# Fitting a minibinder to cytochrome c oxidase assembly factor 7

This site on cytochrome c oxidase assembly factor 7 poses a problem of mixed chemistry. Aromatic and aliphatic side chains lie among polar and charged ones, so a binder must cover greasy surface without stranding groups that need water or a partner. Every structure here is computed, and every change in binding is a model's prediction about the interface, not a measurement.

Target sequence: MKRKSEKQTEKRHTHWKIGGLAQDLKAASSCFLMACEKPGKKSVEACHNVGLLAHDGQVNEDGQPDLGKARDYYTRACDGNYASSCFNLSAMFLQGAPGVPKDMGLACEYSMKACDLGHVWACANASRMYKMGDGVDKDEAKAEMLKNRAQQLHKEQQKSVQPLTFG

Starting binder, 86 residues: RKELIKELADFVESADPKYEGSTKNGDSGLSASEFASAFFFKFLSLEPSPEDVIRLFKLYRKFSRKNLSLEEIIEAIEEFVEELAE

Here is the predicted structure of the unmutated complex.
């Protein structure tokens, strides 16, 4: 039997969470920005998180995504070899948007970099791009090599007890 | 395209009972992220069009939020597959 207090607590928690979440995200964004400006390897994850928050839009004044800011901070993190930022850049160039013109060649390049850094889905996407000729000349041998790498990385992640990262 | 959608639907249906209803000793240890990762890997291996890959990227961003339950991920993936059938 679920108690009335559990439902009331969950409802108050959700309301508090919504109102407090926006302020917490703005504070987190400020902290990530400060860490992103520092030299070192820890700064690349912070830069990636600044990009994520700009891409989501909840911390922005108008509540809309800032794709230019997201691109800039993902680029910084990808230059620092943060694989998820490279994959997010690949997705942005594949779709295209104002300020981030569609560029299938760059999409492939960023998927290839993310793949080299161990990103399973980036390897699978790069394999698809070379097999189909999406923004690159078809290359069946490279597509097969990338497919095999994705399969190997997938197996290695399933053996690990560490959680997979979506971000 | 219809074959791709059918393979994805079959994948989700076969995994759903396995993850929720057929768990025995410790097999319930498969995480929601592991199921989602297996789906993304399967989807990309079927050589989807660029437009369908963009749809997958939107789903991927939805999963970047923490603490989604396995049920929530399965439901989102089922909705995704239904939208592909459109």
């Amino acid at each position: 039997m679920k108690r009335k207090s559990e439902k009331q607590t969950e409802k108050r928690h959700t309301h508090w969470k919504i109102g407090g979440l926006a302020q917490d995200l703005k504070a987190a964004s400020s902290c990530f920005l400060m860490a992103c400006e520092k030299p070192g390897k820890k700064s690349v994850e912070a830069c990636h998180n600044v990009g994520l928050l700009a891409h989501d839009g909840q911390v922005n004044e108008d509540g809309q995504p800032d794709l230019g800011k997201a691109r800039d901070y993902y680029t910084r993190a990808c230059d620092g070899n943060y694989a998820s930022s490279c994959f997010n850049l690949s997705a942005m160039f594949l779709q295209g948007a104002p300020g981030v013109p569609k560029d299938m060649g760059l999409a492939c390049e960023y998927s290839m970099k993310a793949c080299d850094l161990g990103h399973v889905w980036a390897c699978a996407n790069a394999s698809r791009m070379y097999k189909m000729g999406d923004g690159v000349d078809k290359d069946e041998a490279k597509a097969e090599m990338l497919k095999n790498r994705a399969q190997q990385l997938h197996k290695e992640q399933q053996k690990s007890v560490q959680p997979l990262t979506f971000g | 395209r219809k074959e791709l959608i059918k393979e994805l639907a079959d994948f989700v249906e076969s995994a759903d009972p396995k993850y929720e209803g057929s768990t025995k000793n410790g097999d319930s240890g498969l995480s929601a992220s592991e199921f989602a990762s297996a789906f993304f890997f399967k989807f990309l291996s079927l050589e989807p069009s660029p437009e369908d890959v963009i749809r997958l990227f939107k789903l991927y961003r939805k999963f970047s939020r923490k603490n989604l339950s396995l049920e929530e991920i399965i439901e989102a993936i089922e909705e995704f597959v239904e939208e592909l059938a459109e």

Each step changes the incumbent, meaning the best design so far.

## Helix 2 and the following loop

Q: Binder F41, in helix 2, rests against target A150 and Q151. What does F41Y do?

A: The modelled interaction holds about steady, and the incumbent stays. Tyrosine keeps those contacts and reaches target V120 and H154, while binder S33 leaves target F166. The added hydroxyl seems tolerated but unrewarded.

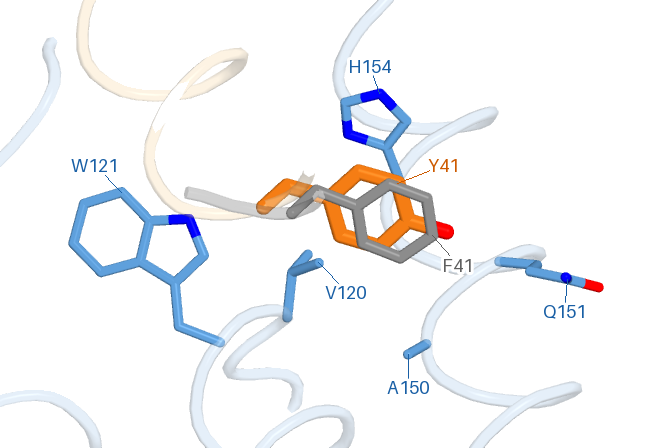
F41Y beside target V120, W121, A150, Q151 and H154, with the old side chain gray, the new one orange and the target blue. Dashes in these pictures mark polar contacts in a single prediction; the discussion ignores those that don't recur across predictions.

Q: Binder A38, in helix 2, grazes target H154, and loop residue P48 leans on target R128. What follows from A38D with P48A?

A: The modelled interaction gets much stronger, and both changes carry forward. A48 makes a backbone hydrogen bond to R128, while D38 only brushes target H154 and Q158. Binder F41 gains target V120, binder P50 gains target M104, and binder S33 moves from target F166 to L164, though binder S37 gives up a hydrogen bond to target W121. Removing proline may let the loop settle, but neither change is tested alone.

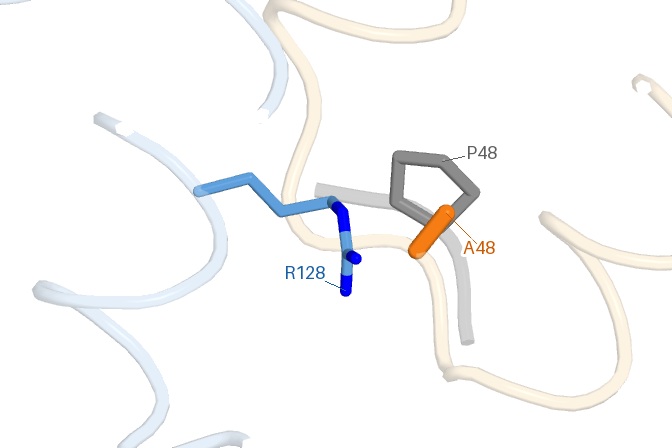
P48A beside target R128.

## Across helices 2 and 3

Q: Binder S37, in helix 2, touches target W121 and hydrogen-bonds to it through the backbone. F57, in helix 3, meets target F87, A91 and L94, and loop residue N67 has no stable partner. How do S37D, F57L and N67L fare?

A: The modelled interaction weakens sharply, and the model cannot place the binder reliably. A charge beside tryptophan or the loss of a ring could be responsible, but no contacts are available to decide.

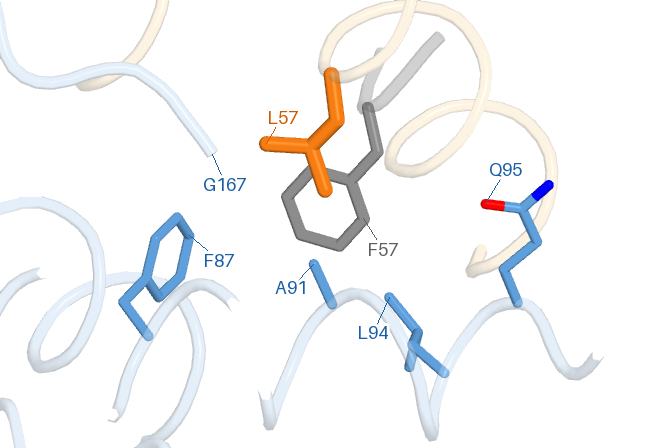
F57L with target F87, A91, L94, Q95 and G167.

Q: Binder S37 sits against target W121, S64 in helix 3 touches target F166, and loop residue L68 has no lasting contact. What about S37A, S64A and L68A?

A: A much weaker modelled interaction results, with no trustworthy pose. The serine hydroxyls may matter, or L68 may support the binder's own fold.

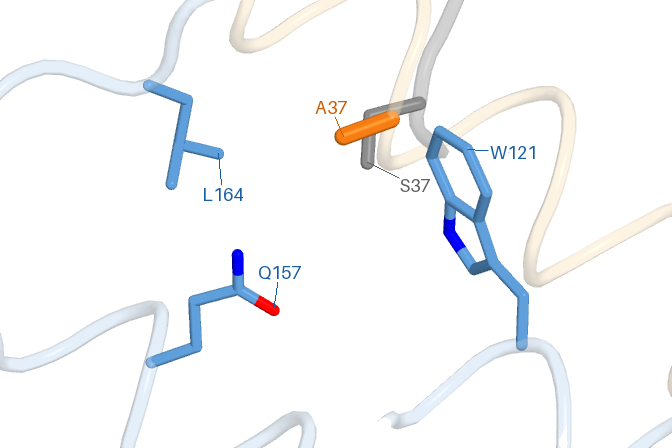
S37A with target W121, Q157 and L164.

Q: Binder R61, in helix 3, lies against target H55. What happens with R61F?

A: The modelled interaction gets stronger, making this the incumbent. F61 keeps H55 and adds target N88, A91 and M92. Binder Y60 also reaches N88, although binder P50 loses target M104. A neutral ring probably covers this partly nonpolar patch better than a flexible, charged arginine.

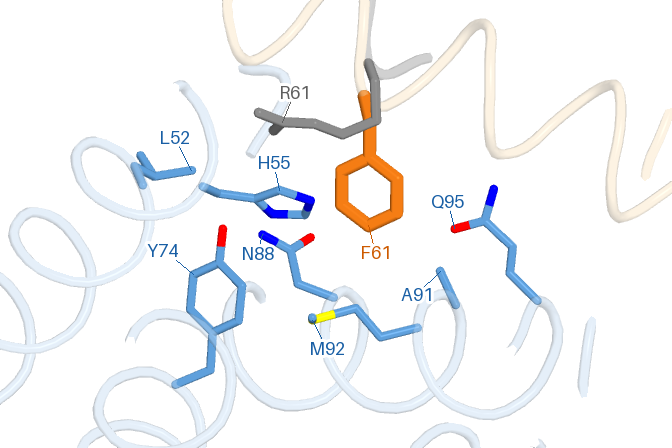
R61F amid target H55, N88, A91 and M92.

Q: Binder L44, in helix 2, contacts target W121, A124 and N125. Loop residue E47 touches target M132 and forms a salt bridge with target K131. What comes of L44V with E47Y?

A: The pair leaves the modelled interaction far weaker and the binder's placement uncertain. Shortening the leucine and removing the charge are both plausible causes.

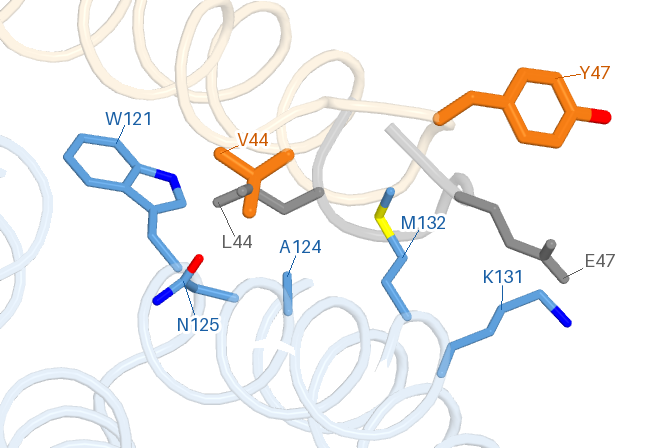
L44V and E47Y with target W121, A124, N125, K131 and M132.

Q: In helix 2, binder S33 and S37 touch target L164, and S37 now hydrogen-bonds to target Q157 as well as W121. F61 covers the patch around target A91. How do S33W, S37M and F61V do?

A: No dependable pose emerges, and the modelled interaction is much weaker. Bulk replacing the serines may crowd the target, while valine would cover less than the ring does.

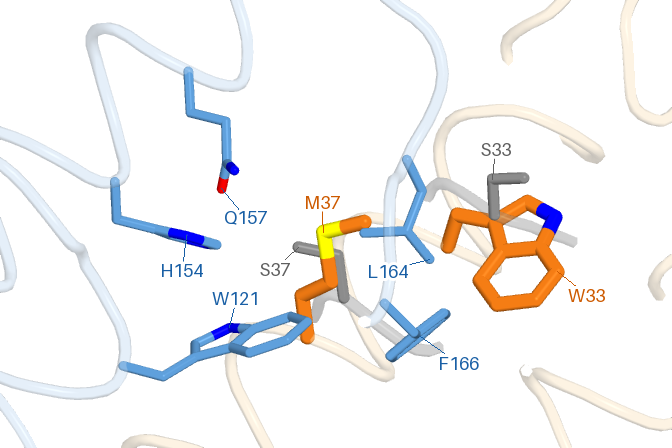
S37M and S33W, laid onto the earlier pose, with target W121, H154, Q157, L164 and F166.

## Helix 2 and the preceding loop

Q: Binder S28, in a loop, makes no consistent contact with the target. What is the effect of S28K?

A: The modelled interaction is essentially unchanged, so the incumbent remains. Lysine finds no steady partner either and probably stays in solvent.

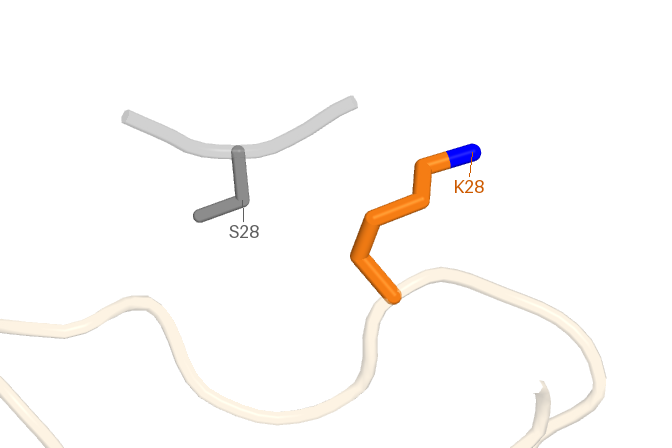
S28K, with the old binder laid onto the new pose and no target residue near enough to draw.

Q: Binder S33 touches target L164, and F40, also in helix 2, contacts target W121 and F166. What do S33A and F40Y do?

A: They greatly weaken the modelled interaction. The pose shifts, A33 only skims target H154 and L164, and Y40 keeps W121 but loses F166. Binder A36 and Y60 also lose F166, and Y60's hydrogen bond to the target G167 backbone disappears. A hydroxyl may fit poorly in this aromatic cluster, though S33A could contribute.

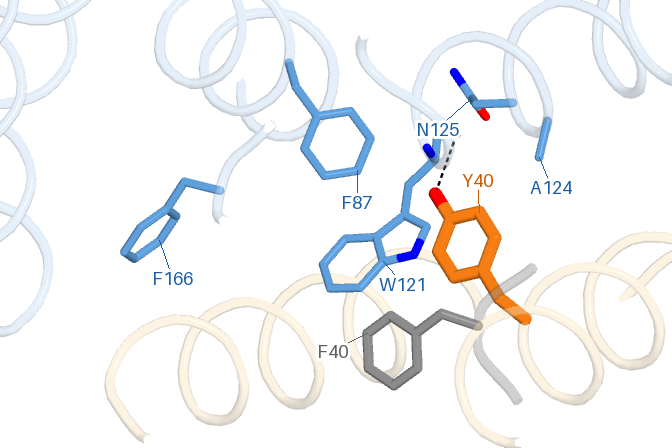
F40Y with target F87, W121, A124, N125 and F166.

Q: Binder L44 lies against target W121, A124 and N125. What does L44V do alone?

A: The modelled interaction gets much weaker. Valine keeps A124 and N125 but no longer reaches W121, suggesting that leucine's length matters. Valine also suits helices less well. This change could by itself explain the earlier result with E47Y, whose own effect remains unknown.

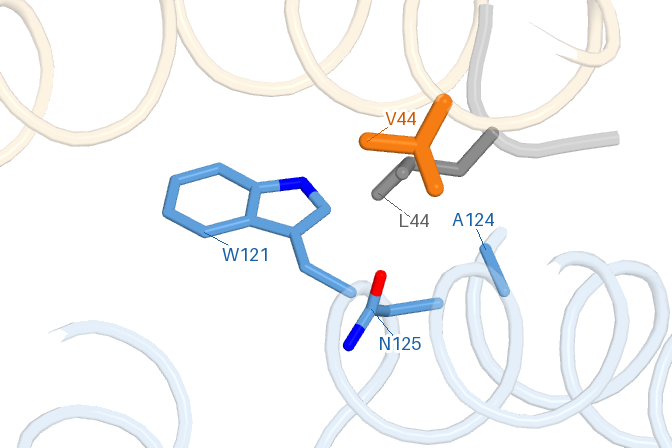
L44V beside target W121, A124 and N125.

Q: Binder D38 now hydrogen-bonds to target H154, and F40 contacts target W121 and F166. What follows from D38Y with F40L?

A: The modelled interaction falls off steeply, leaving no credible pose. The pair removes both a carboxylate partner for histidine and a ring from the aromatic cluster, and either loss might be costly.

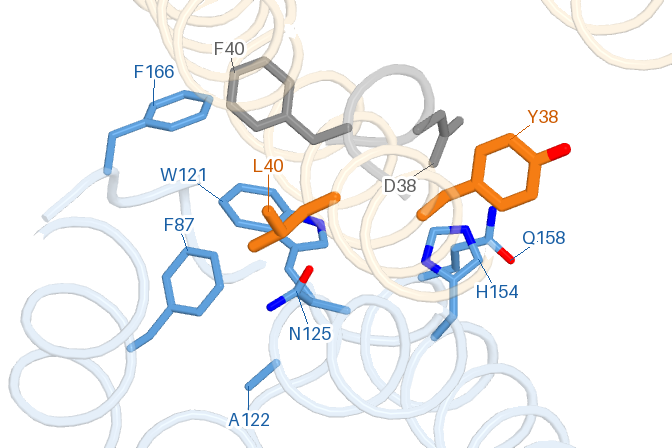
D38Y and F40L, laid onto the earlier pose, with target F87, W121, H154, Q158 and F166.

## Helix 3 and its neighbours

Q: Binder E47 pairs with target K131. In helix 3, F57 contacts target F87, A91, L94 and Q95, and F63 touches target F166. How do E47R, F57V and F63Y fare?

A: Together they make the modelled interaction far weaker. R47 puts positive charge beside K131, V57 retains only A91, and Y63 loses steady contact. Binder V53 also leaves target L94, and binder Y60 loses its bond to target G167. Repulsion and poorer packing probably both contribute.

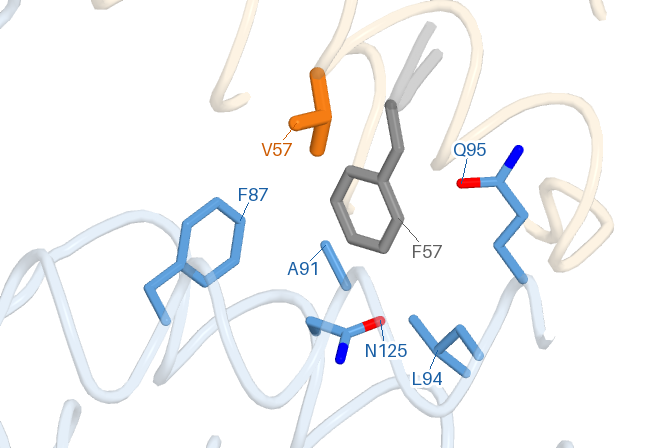
F57V with target F87, A91, L94, Q95 and N125.

Q: Binder S33 and S37 adjoin target L164, S37 bonds to target W121 and Q157, and F63 meets target F166. What about S33W, S37A and F63W?

A: The modelled interaction ends up much weaker. In a shifted pose, W33 reaches target W121, P163 and F166, and W63 keeps F166, but binder S64 loses it. A37 retains just the backbone bond to W121. The larger rings may displace the binder, and losing the bond to Q157 may add to the cost.

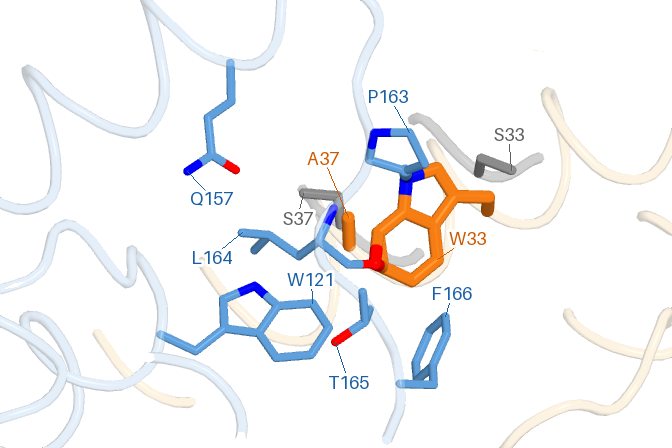
S33W and S37A with target W121, Q157, P163, L164 and F166.

Q: In helix 3, binder Y60 contacts target F87, N88, W121 and F166, hydrogen-bonding to N88 and the target G167 backbone. R65 touches target D56. What do Y60M and R65E bring?

A: They bring a large weakening of the modelled interaction. M60 keeps F87 and W121 without the hydrogen bonds, and E65 sets negative charge near D56. Binder F40 loses F166, and binder F61 loses target A91 and M92. Either change could be loosening the interface.

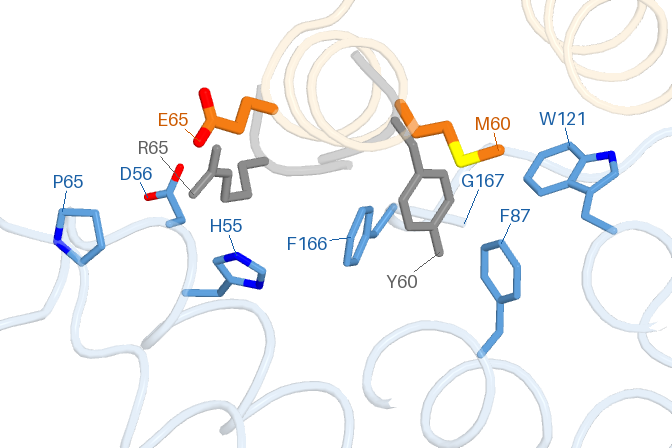
Y60M and R65E with target H55, D56, F87, W121, F166 and G167.

Q: Binder S64 touches target F166, and R65 touches target D56. What happens with S64Q and R65S?

A: The modelled interaction stays about level, and neither change is kept. Q64 holds F166, adds target L52 and G167, and hydrogen-bonds to target N88, while S65 hardly reaches D56. A gain may offset a loss, or both may matter little.

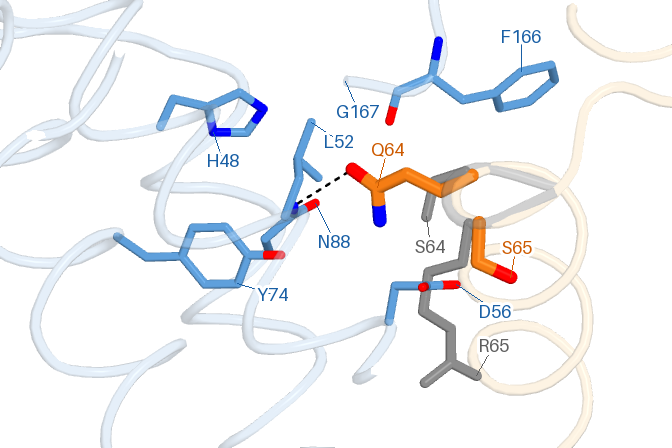
S64Q and R65S with target L52, D56, N88, F166 and G167.

Q: Binder Y60 joins target F87, W121 and F166 while bonding to target N88 and G167. What does Y60Q do?

A: The modelled interaction becomes far weaker. Q60 touches W121 and bonds to the F166 backbone, but loses F87, N88 and G167. Binder F57 slips off target L94, and binder F61 trades target N88 and A91 for D56. Like methionine, glutamine lacks tyrosine's rigid ring tipped with a hydroxyl, which probably organizes this region.

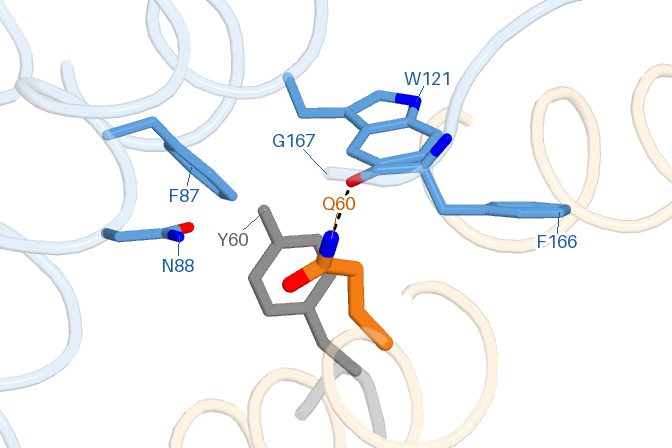
Y60Q with target F87, N88, W121, F166 and G167.

Q: Binder F57 contacts target F87, A91, L94 and Q95. Loop residue K66 and helix 4 residue A76 have no regular target partners. How do F57Y, K66M and A76E fare?

A: The modelled interaction gets stronger, and all three carry forward. Y57 keeps F87, A91 and L94, gives up Q95 and hydrogen-bonds to target N125. Binder P50 regains target M104, while binder F61 loses target M92. M66 and E76 make no steady contact, so the new hydrogen bond is a tempting explanation, but F57Y is never tested alone.

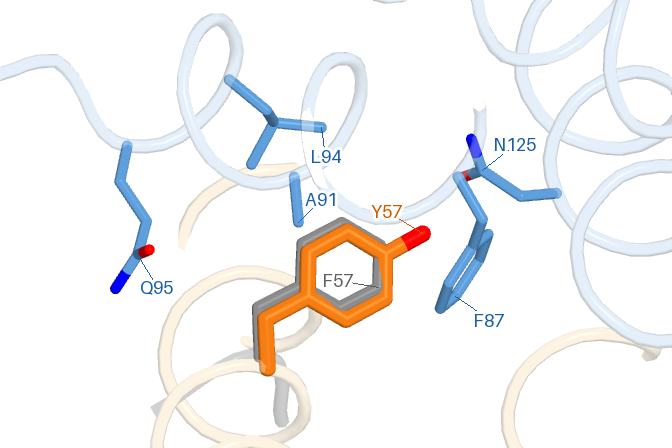
F57Y with target F87, A91, L94, Q95 and N125.

## The whole interface

The best design carries A38D, P48A, F57Y, R61F, K66M and A76E. Its modelled interaction is much stronger than the starting binder's, and its interface is predicted with confidence.

Final binder: RKELIKELADFVESADPKYEGSTKNGDSGLSASEFASDFFFKFLSLEASPEDVIRLYKLYFKFSRMNLSLEEIIEEIEEFVEELAE

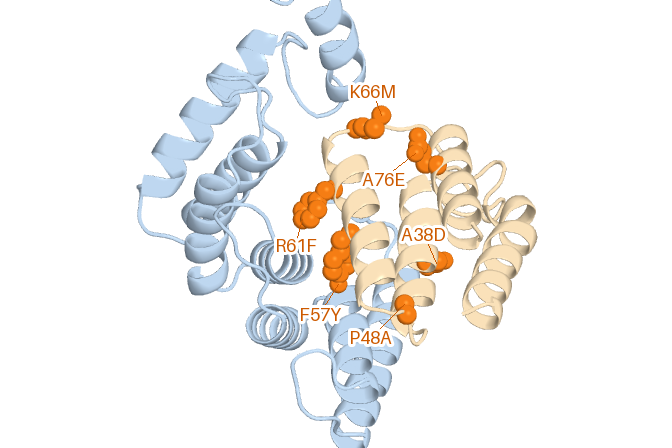
The final complex, with the target pale blue, the binder pale orange and side chains that differ from the start as orange spheres.

The predictions favor a nonpolar, largely aromatic centre against target F87, A91, W121 and F166. Single changes give the clearest evidence: binder position 44 prefers leucine to valine, 60 prefers tyrosine to glutamine, and 61 prefers phenylalanine to arginine. Position 41 accepts either phenylalanine or tyrosine. Combined changes suggest keeping phenylalanine at 40 and 63, and a ring at 57, where tyrosine can bond to target N125.

Around that centre, the favored binder has small serines at 33 and 37, D38 bonding to target H154, E47 pairing with target K131, and the A48 backbone meeting target R128. These also rest on combined changes and are less certain. The predictions argue against shrinking the central side chains and, more tentatively, against bulk at 33 and 37 or like charges facing target K131 and D56.